Designing a minibinder for Josephin-1

How can a small helical protein cover a surface that is partly oily and partly charged? This site on bovine Josephin-1 mixes methionine, leucine and aromatic side chains with arginines and glutamates. Nonpolar groups benefit from being shielded from water, while charges are costly to bury without a partner.

The target sequence is: MSCVPWKGDKVKSESLELPQAAPPQIYHEKQRRELCALHALNNVFQDSNAFTRETLQEIFQRLSPNTMVTPHKKSMLGNGNYDVNVIMAALQTKGYEAVWWDKRRDVGAIALTNVMGFIMNLPSSLCWGPLKLPLKRQHWICVREVGGAYYNLDSKLKMPEWIGGKSELRKFLKHHLRGKNCELLLVVPEEVEAHQSWRADV

The starting binder, 66 residues in three helices, is: MSSDELEQLARRKLRSLIYSIVPDKERARFLFRVMMYSVGRIPKSEEELEEVLKIAKELAEIFRRN

The two are predicted to dock like this:
């Protein structure tokens, strides 16, 4: 399993406690291996029309007038930050902001009711059919609440992966943040970012 | 200075610097958010904050001209 969804910490007993109900209507943008940042954005908004490759390029060019600044070696804006900058630009046009989560903090300090969703950057094995290549690359995924439960909406999955309620979400986040080169962005309304009400601690 | 106190200081200084230079509010906010992301990912000291502010000023001048 080349890009393994979280399965290690899921508690079966909690899923057994849920009443039988029709699954919520979930938009899950699934595409092959390209533009995972685009897919994470559309999945977090639950809208296939939120962004296209072309609209992301237009937004980024307008907000960042010199592409040399973004990809060059000025320490904070090197090539590794291009996708993050595009994500931040896109969210801004929708009245949202990306807040970088400090991995040293306990994920219990996230004020979940003020967070619309999560975008994570995780290492992922390259795959060519069933073949798992020896190289790793970074992959963007979306996690958000739909219909009262949290789901992993990773565009590489065949279907959304149920996570559970808030407790299961925090376990999921903690698990995936233990790894090297793992990052978490909180997607919050701009007023939540301005007041820093995305955090419950001080 | 604690990490939280340094981050809040960085937030105040970056906002003041960038918005004073970049007239387009939308572009100023974008640059501010990009610089705050950089602060959150790099080990922090007052010396590193000073470097971040130098870079932010250079970028803000580029944003102003464009």
């Amino acid at each position: 399993m080349s890009c393994v969804p979280w399965k290690g910490d899921k508690v079966k007993s909690e899923s057994l406690e849920l009443p039988q109900a029709a699954p919520p209507q979930i938009y899950h943008e699934k595409q092959r291996r390209e533009l995972c940042a685009l897919h994470a954005l559309n999945n977090v908004f639950q809208d296939s029309n939120a962004f296209t490759r072309e609209t992301l390029q237009e937004i980024f060019q307008r907000l960042s007038p010199n592409t040399m600044v973004t990809p060059h070696k000025k320490s904070m804006l090197g090539n590794g930050n291009y996708d993050v900058n595009v994500i931040m630009a896109a969210l801004q046009t929708k009245g949202y902001e990306a807040v970088w989560w400090d991995k040293r903090r306990d994920v219990g300090a996230i004020a979940l009711t003020n967070v619309m969703g999560f975008i994570m950057n995780l290492p992922s094995s390259l795959c060519w059919g069933p073949l798992k290549l020896p190289l790793k690359r970074q992959h963007w995924i979306c996690v958000r609440e739909v219909g009262g439960a949290y789901y992993n909406l990773d565009s590489k999955l065949k279907m959304p992966e149920w996570i559970g309620g808030k407790s299961e979400l925090r376990k999921f986040l903690k698990h995936h943040l233990r790894g090297k080169n793992c990052e978490l962005l909180l997607v919050v309304p701009e007023e939540v970012e301005a007041h820093q009400s995305w955090r419950a601690d001080v | 200075m604690s990490s939280d106190e340094l981050e809040q200081l960085a937030r105040r200084k970056l906002r003041s610097l960038i918005y004073s230079i970049v007239p387009d509010k939308e572009r100023a906010r974008f640059l501010f958010r990009v610089m705050m992301y950089s602060v959150g990912r790099i080990p922090k000291s007052e010396e590193e904050l000073e470097e971040v502010l130098k870079i932010a000023k250079e970028l803000a001048e580029i944003f102003r001209r464009n």

All structures here are computed models, and the outcomes are predictions drawn from them, not measurements. Each round mutates the incumbent, the best design so far. Residues belong to the binder unless identified as the target's.

What happens with S3F, I21E and I42N together? The modelled interaction gets stronger, and this design becomes the incumbent. In helix 1, S3 has no lasting partner, whereas F3 lies against target D102 and R104. Position 21 makes no steady contact either way, and I42N in helix 2 gives up contact with target M76. The new ring may supply the gain, but its effect is not isolated.

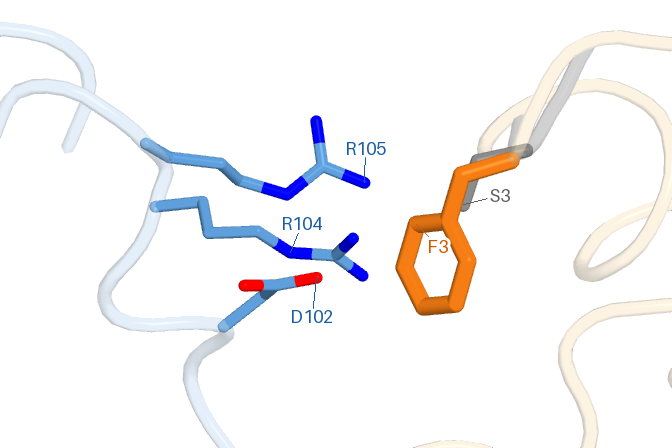
S3F beside target D102, R104 and R105, with the old side chain gray, the new one orange and target residues blue. Each close-up shows one of several predicted models, with close polar atoms joined by dashes; a bond that most other predictions lack is treated as absent in the text.

How do E26Y, R27V, G40I and E58Y fare? They are heavily disfavored by the calculation and are dropped. The incumbent has salt bridges from E26 to target R62 and from E58 to target K73, while R27 hydrogen-bonds to the backbone of target R62. Removing these polar links could be costly, but the mutant cannot be placed reliably, so its contacts are unknown.

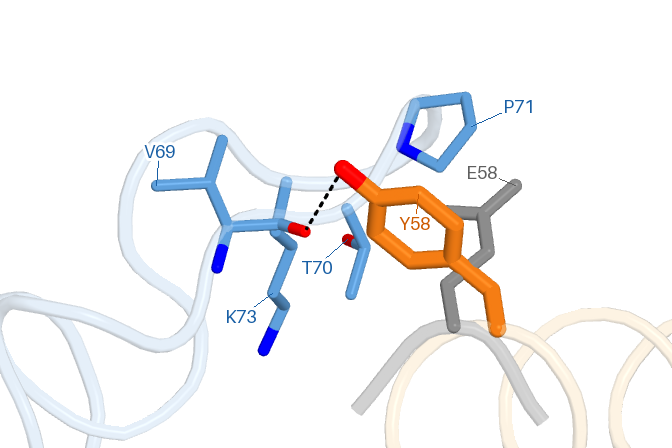
E58Y with target V69, T70, P71 and K73.

What does R11L do in helix 1? It is predicted to weaken binding greatly, so R11 stays. The arginine forms a salt bridge with target E193, hydrogen-bonds to that residue's backbone and rests against target Q196. Leucine can make neither polar bond and only grazes target Q196. Elsewhere, Y37 loses its hydrogen bond to target E183. These changes alone do not establish the cause.

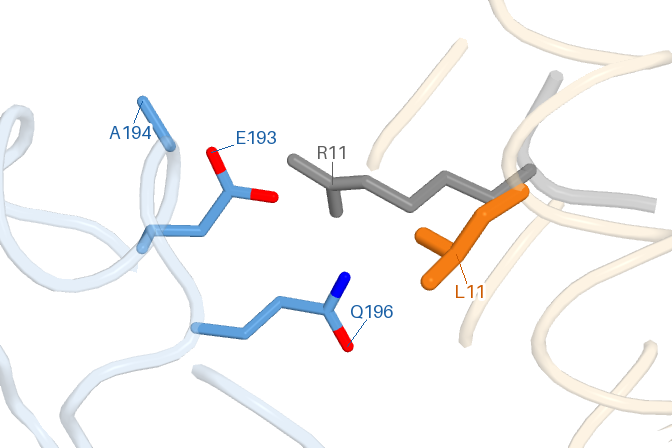
R11L with target E193, A194 and Q196.

And R41K, in helix 2? The calculation finds little difference, and the incumbent stands. Lysine keeps the salt bridge to target E183 but loses arginine's contact with target W100, suggesting that this contact is dispensable.

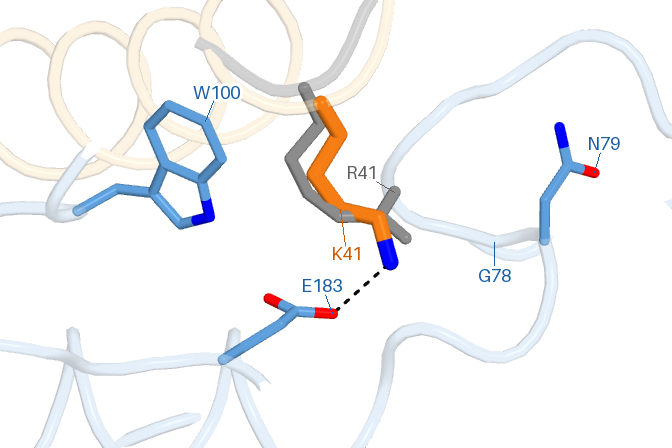
R41K with target G78, N79, W100 and E183.

How does R11I compare with the incumbent? It is predicted to be tolerated, with no clear gain, and is not adopted. Like leucine, isoleucine loses the bonds to target E193 and only brushes target Q196. Losing those bonds therefore cannot by itself account for the leucine result, and the contacts leave the difference unexplained.

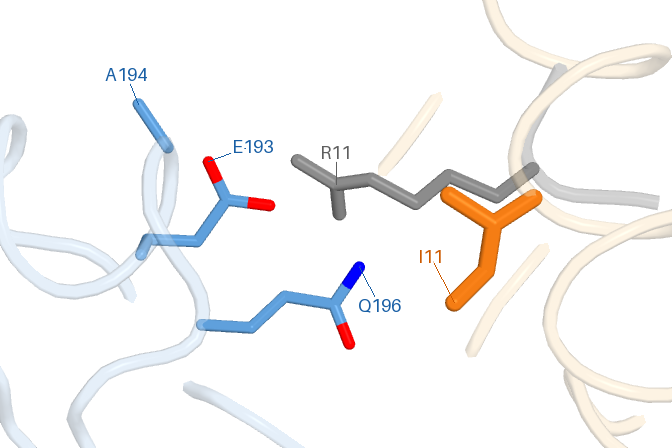
R11I with target E193, A194 and Q196.

What follows from G40I in helix 2? The mutation is predicted to destabilize the complex, and glycine is retained. G40 scarcely reaches target W100, while isoleucine presses against target W100 and D102. Meanwhile, R33 loses contact with target M88, and Y37 with target L185. The added bulk may disturb the fit of the surrounding helix.

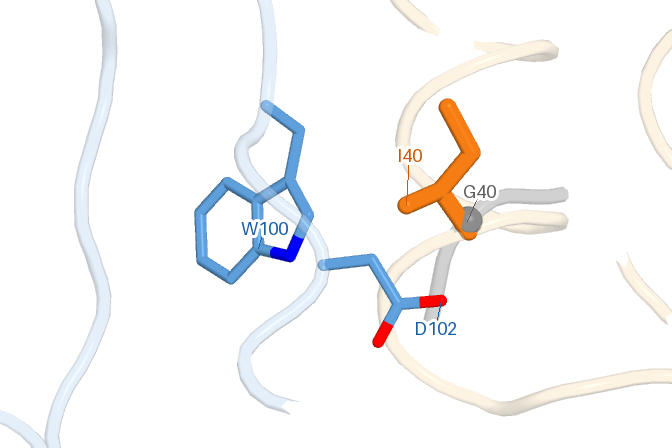
G40I with target W100 and D102.

What about F3Y, R11S, F30Y and G40Y? The modelled interaction gets much weaker, and the set is discarded. In helix 2, F30 nestles among target F60, L63, S64, N85, M88 and A89. Tyrosine loses target F60, N85 and M88, perhaps because its hydroxyl suits this largely nonpolar pocket poorly. S11 also lacks arginine's bonds. New hydrogen bonds from Y3 to target R104 and from Y40 to the backbone of target W100 evidently do not compensate, though no single mutation can be blamed.

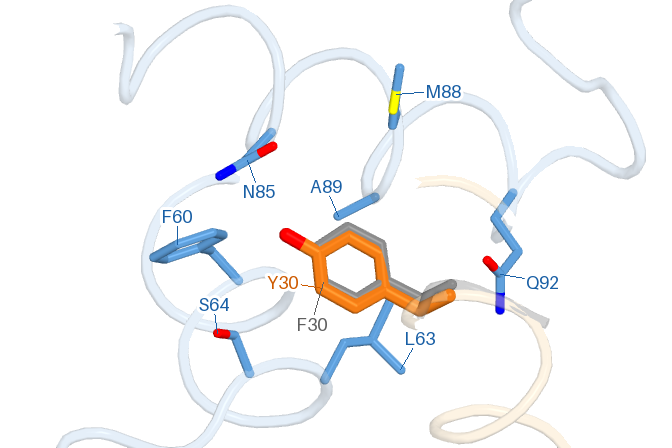
F30Y with target F60, L63, S64, N85, M88, A89 and Q92.

Does R41V change the picture? Predicted binding stays about level, so the incumbent remains. Valine gives up the salt bridge to target E183 and instead touches target W100, W101 and D102. A positive charge thus seems optional here, possibly because other packing can replace it.

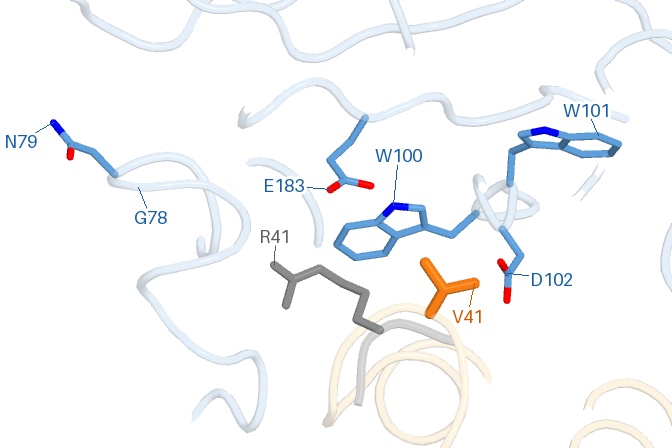
R41V with target W100, W101, D102 and E183.

What is the effect of S38V in helix 2? It is roughly neutral in the calculation and is not carried forward. Serine skims target M76, L77 and G78, while valine settles against the methionine and leucine. That is a reasonable nonpolar match, but I55 loses its own contact with target M76, which may offset it.

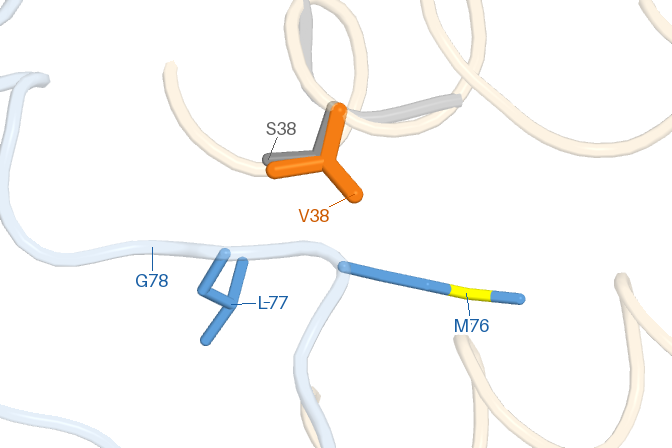
S38V with target M76, L77 and G78.

Where do D4E, R15K, E26H and L59T lead? Together they are predicted to weaken binding, and none is kept. Although E4 retains the charge of D4, it loses the salt bridges to target R105 and R199. H26 loses the bridge to target R62, and T59 in helix 3 lacks leucine's contacts with target K73 and L77. Position 15 has no steady partner in either design. The binder also shifts on the target, making individual causes hard to separate.

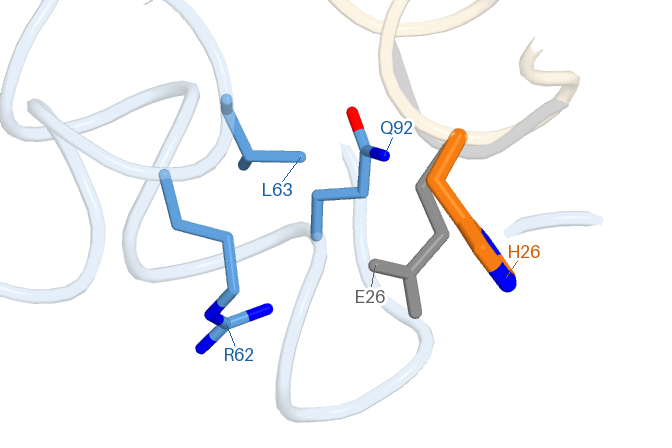
E26H with target R62, L63 and Q92.

How does the design respond to R27V, F30I and V34E in helix 2? This combination is predicted to be severely damaging and is rejected. It removes the hydrogen bond from R27 to the backbone of target R62, takes the F30 ring from its pocket and puts a charge where V34 meets target L77. Any of these could matter, but the mutant's placement is too uncertain to interpret.

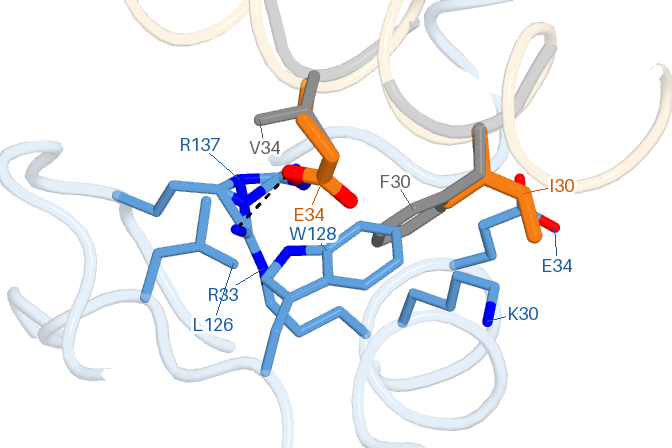
F30I and V34E, with the old binder laid onto the new pose, near target K30, R33, E34, L126, W128 and R137.

What comes of S38E? It is slightly favored by the calculation and enters the incumbent. Where serine makes only glancing contact, glutamate lies along target M76 and hydrogen-bonds to target N81. Since valine's packing brings no net gain, reaching a polar partner may be what helps.

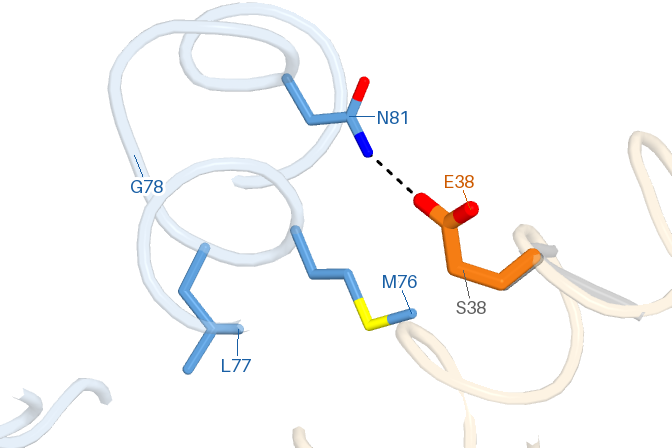
S38E with target M76, L77, G78 and N81.

What do P23D, R41K, P43H and K44V bring? They are predicted to strengthen binding, and all are carried forward. In the loop after helix 2, H43 rests against target R104, whereas proline has no lasting contact. K41 keeps the salt bridge to target E183, and loop positions 23 and 44 have no steady partners before or after. R41K alone is neutral in an earlier incumbent, which points toward the loop mutations without singling one out.

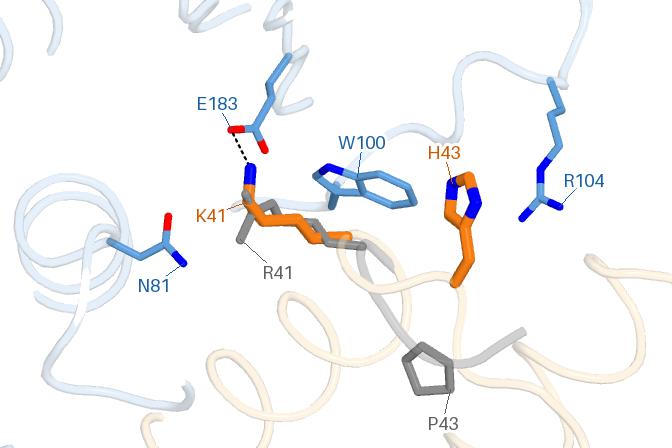
R41K and P43H with target N81, W100, R104 and E183.

And what of F3E, F30H, E38F and L59F? They are predicted to destabilize the complex sharply, so the incumbent holds. The mutations remove the F3 ring from target D102, R104 and R105, make the pocket residue at position 30 more polar, eliminate the carboxylate that bonds to target N81 and enlarge the side chain meeting target M68. No dependable arrangement emerges, so the cause remains open.

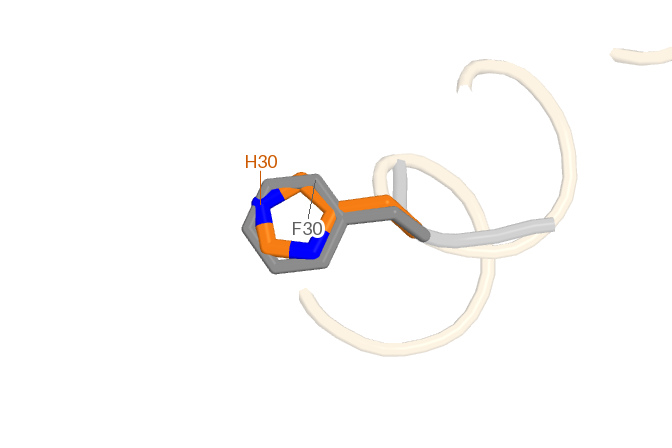
F30H, with the old binder laid onto the new pose and no target residues drawn.

The best design overall carries S3F, I21E, P23D, S38E, R41K, I42N, P43H and K44V. It is predicted to bind far more strongly than the start, and its interface is modelled with confidence.

Its sequence is: MSFDELEQLARRKLRSLIYSEVDDKERARFLFRVMMYEVGKNHVSEEELEEVLKIAKELAEIFRRN

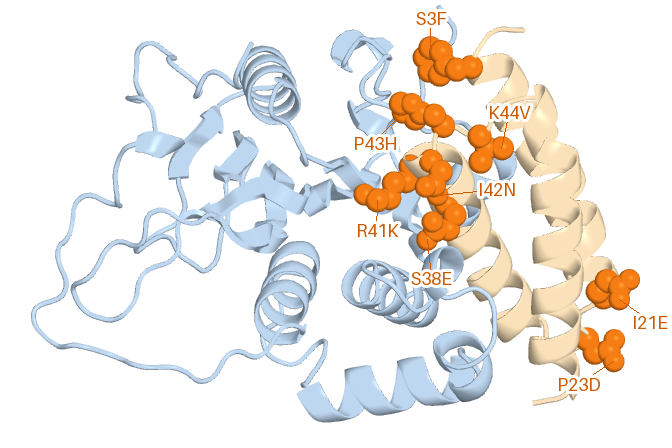
The whole final complex, with the target pale blue, the binder pale orange and side chains that differ from the start as orange spheres.

The predictions favor a binder whose helix 2 supplies a nonpolar center: F30 in the pocket by target F60, L63 and A89, V34 against target M88, and Y37 across target V84, M88 and W100. Around it, the favored designs keep complementary charges, with D4 and E7 facing target R105, E26 facing target R62, and R29 and R33 facing the target's glutamates. Nonpolar residues in helix 3 cover target P65, M68 and M76. These preferences rest on modelled contacts and grouped mutations, as does the case for rings at positions 3 and 43 beside target R104.

Among single mutations, the predictions slightly favor glutamate at position 38 and accept lysine or valine in place of arginine at 41. They argue against isoleucine in place of G40 and against leucine at 11, although isoleucine is tolerated there. They also disfavor every combination tried that replaces F30 or removes the charge of E26 or R27.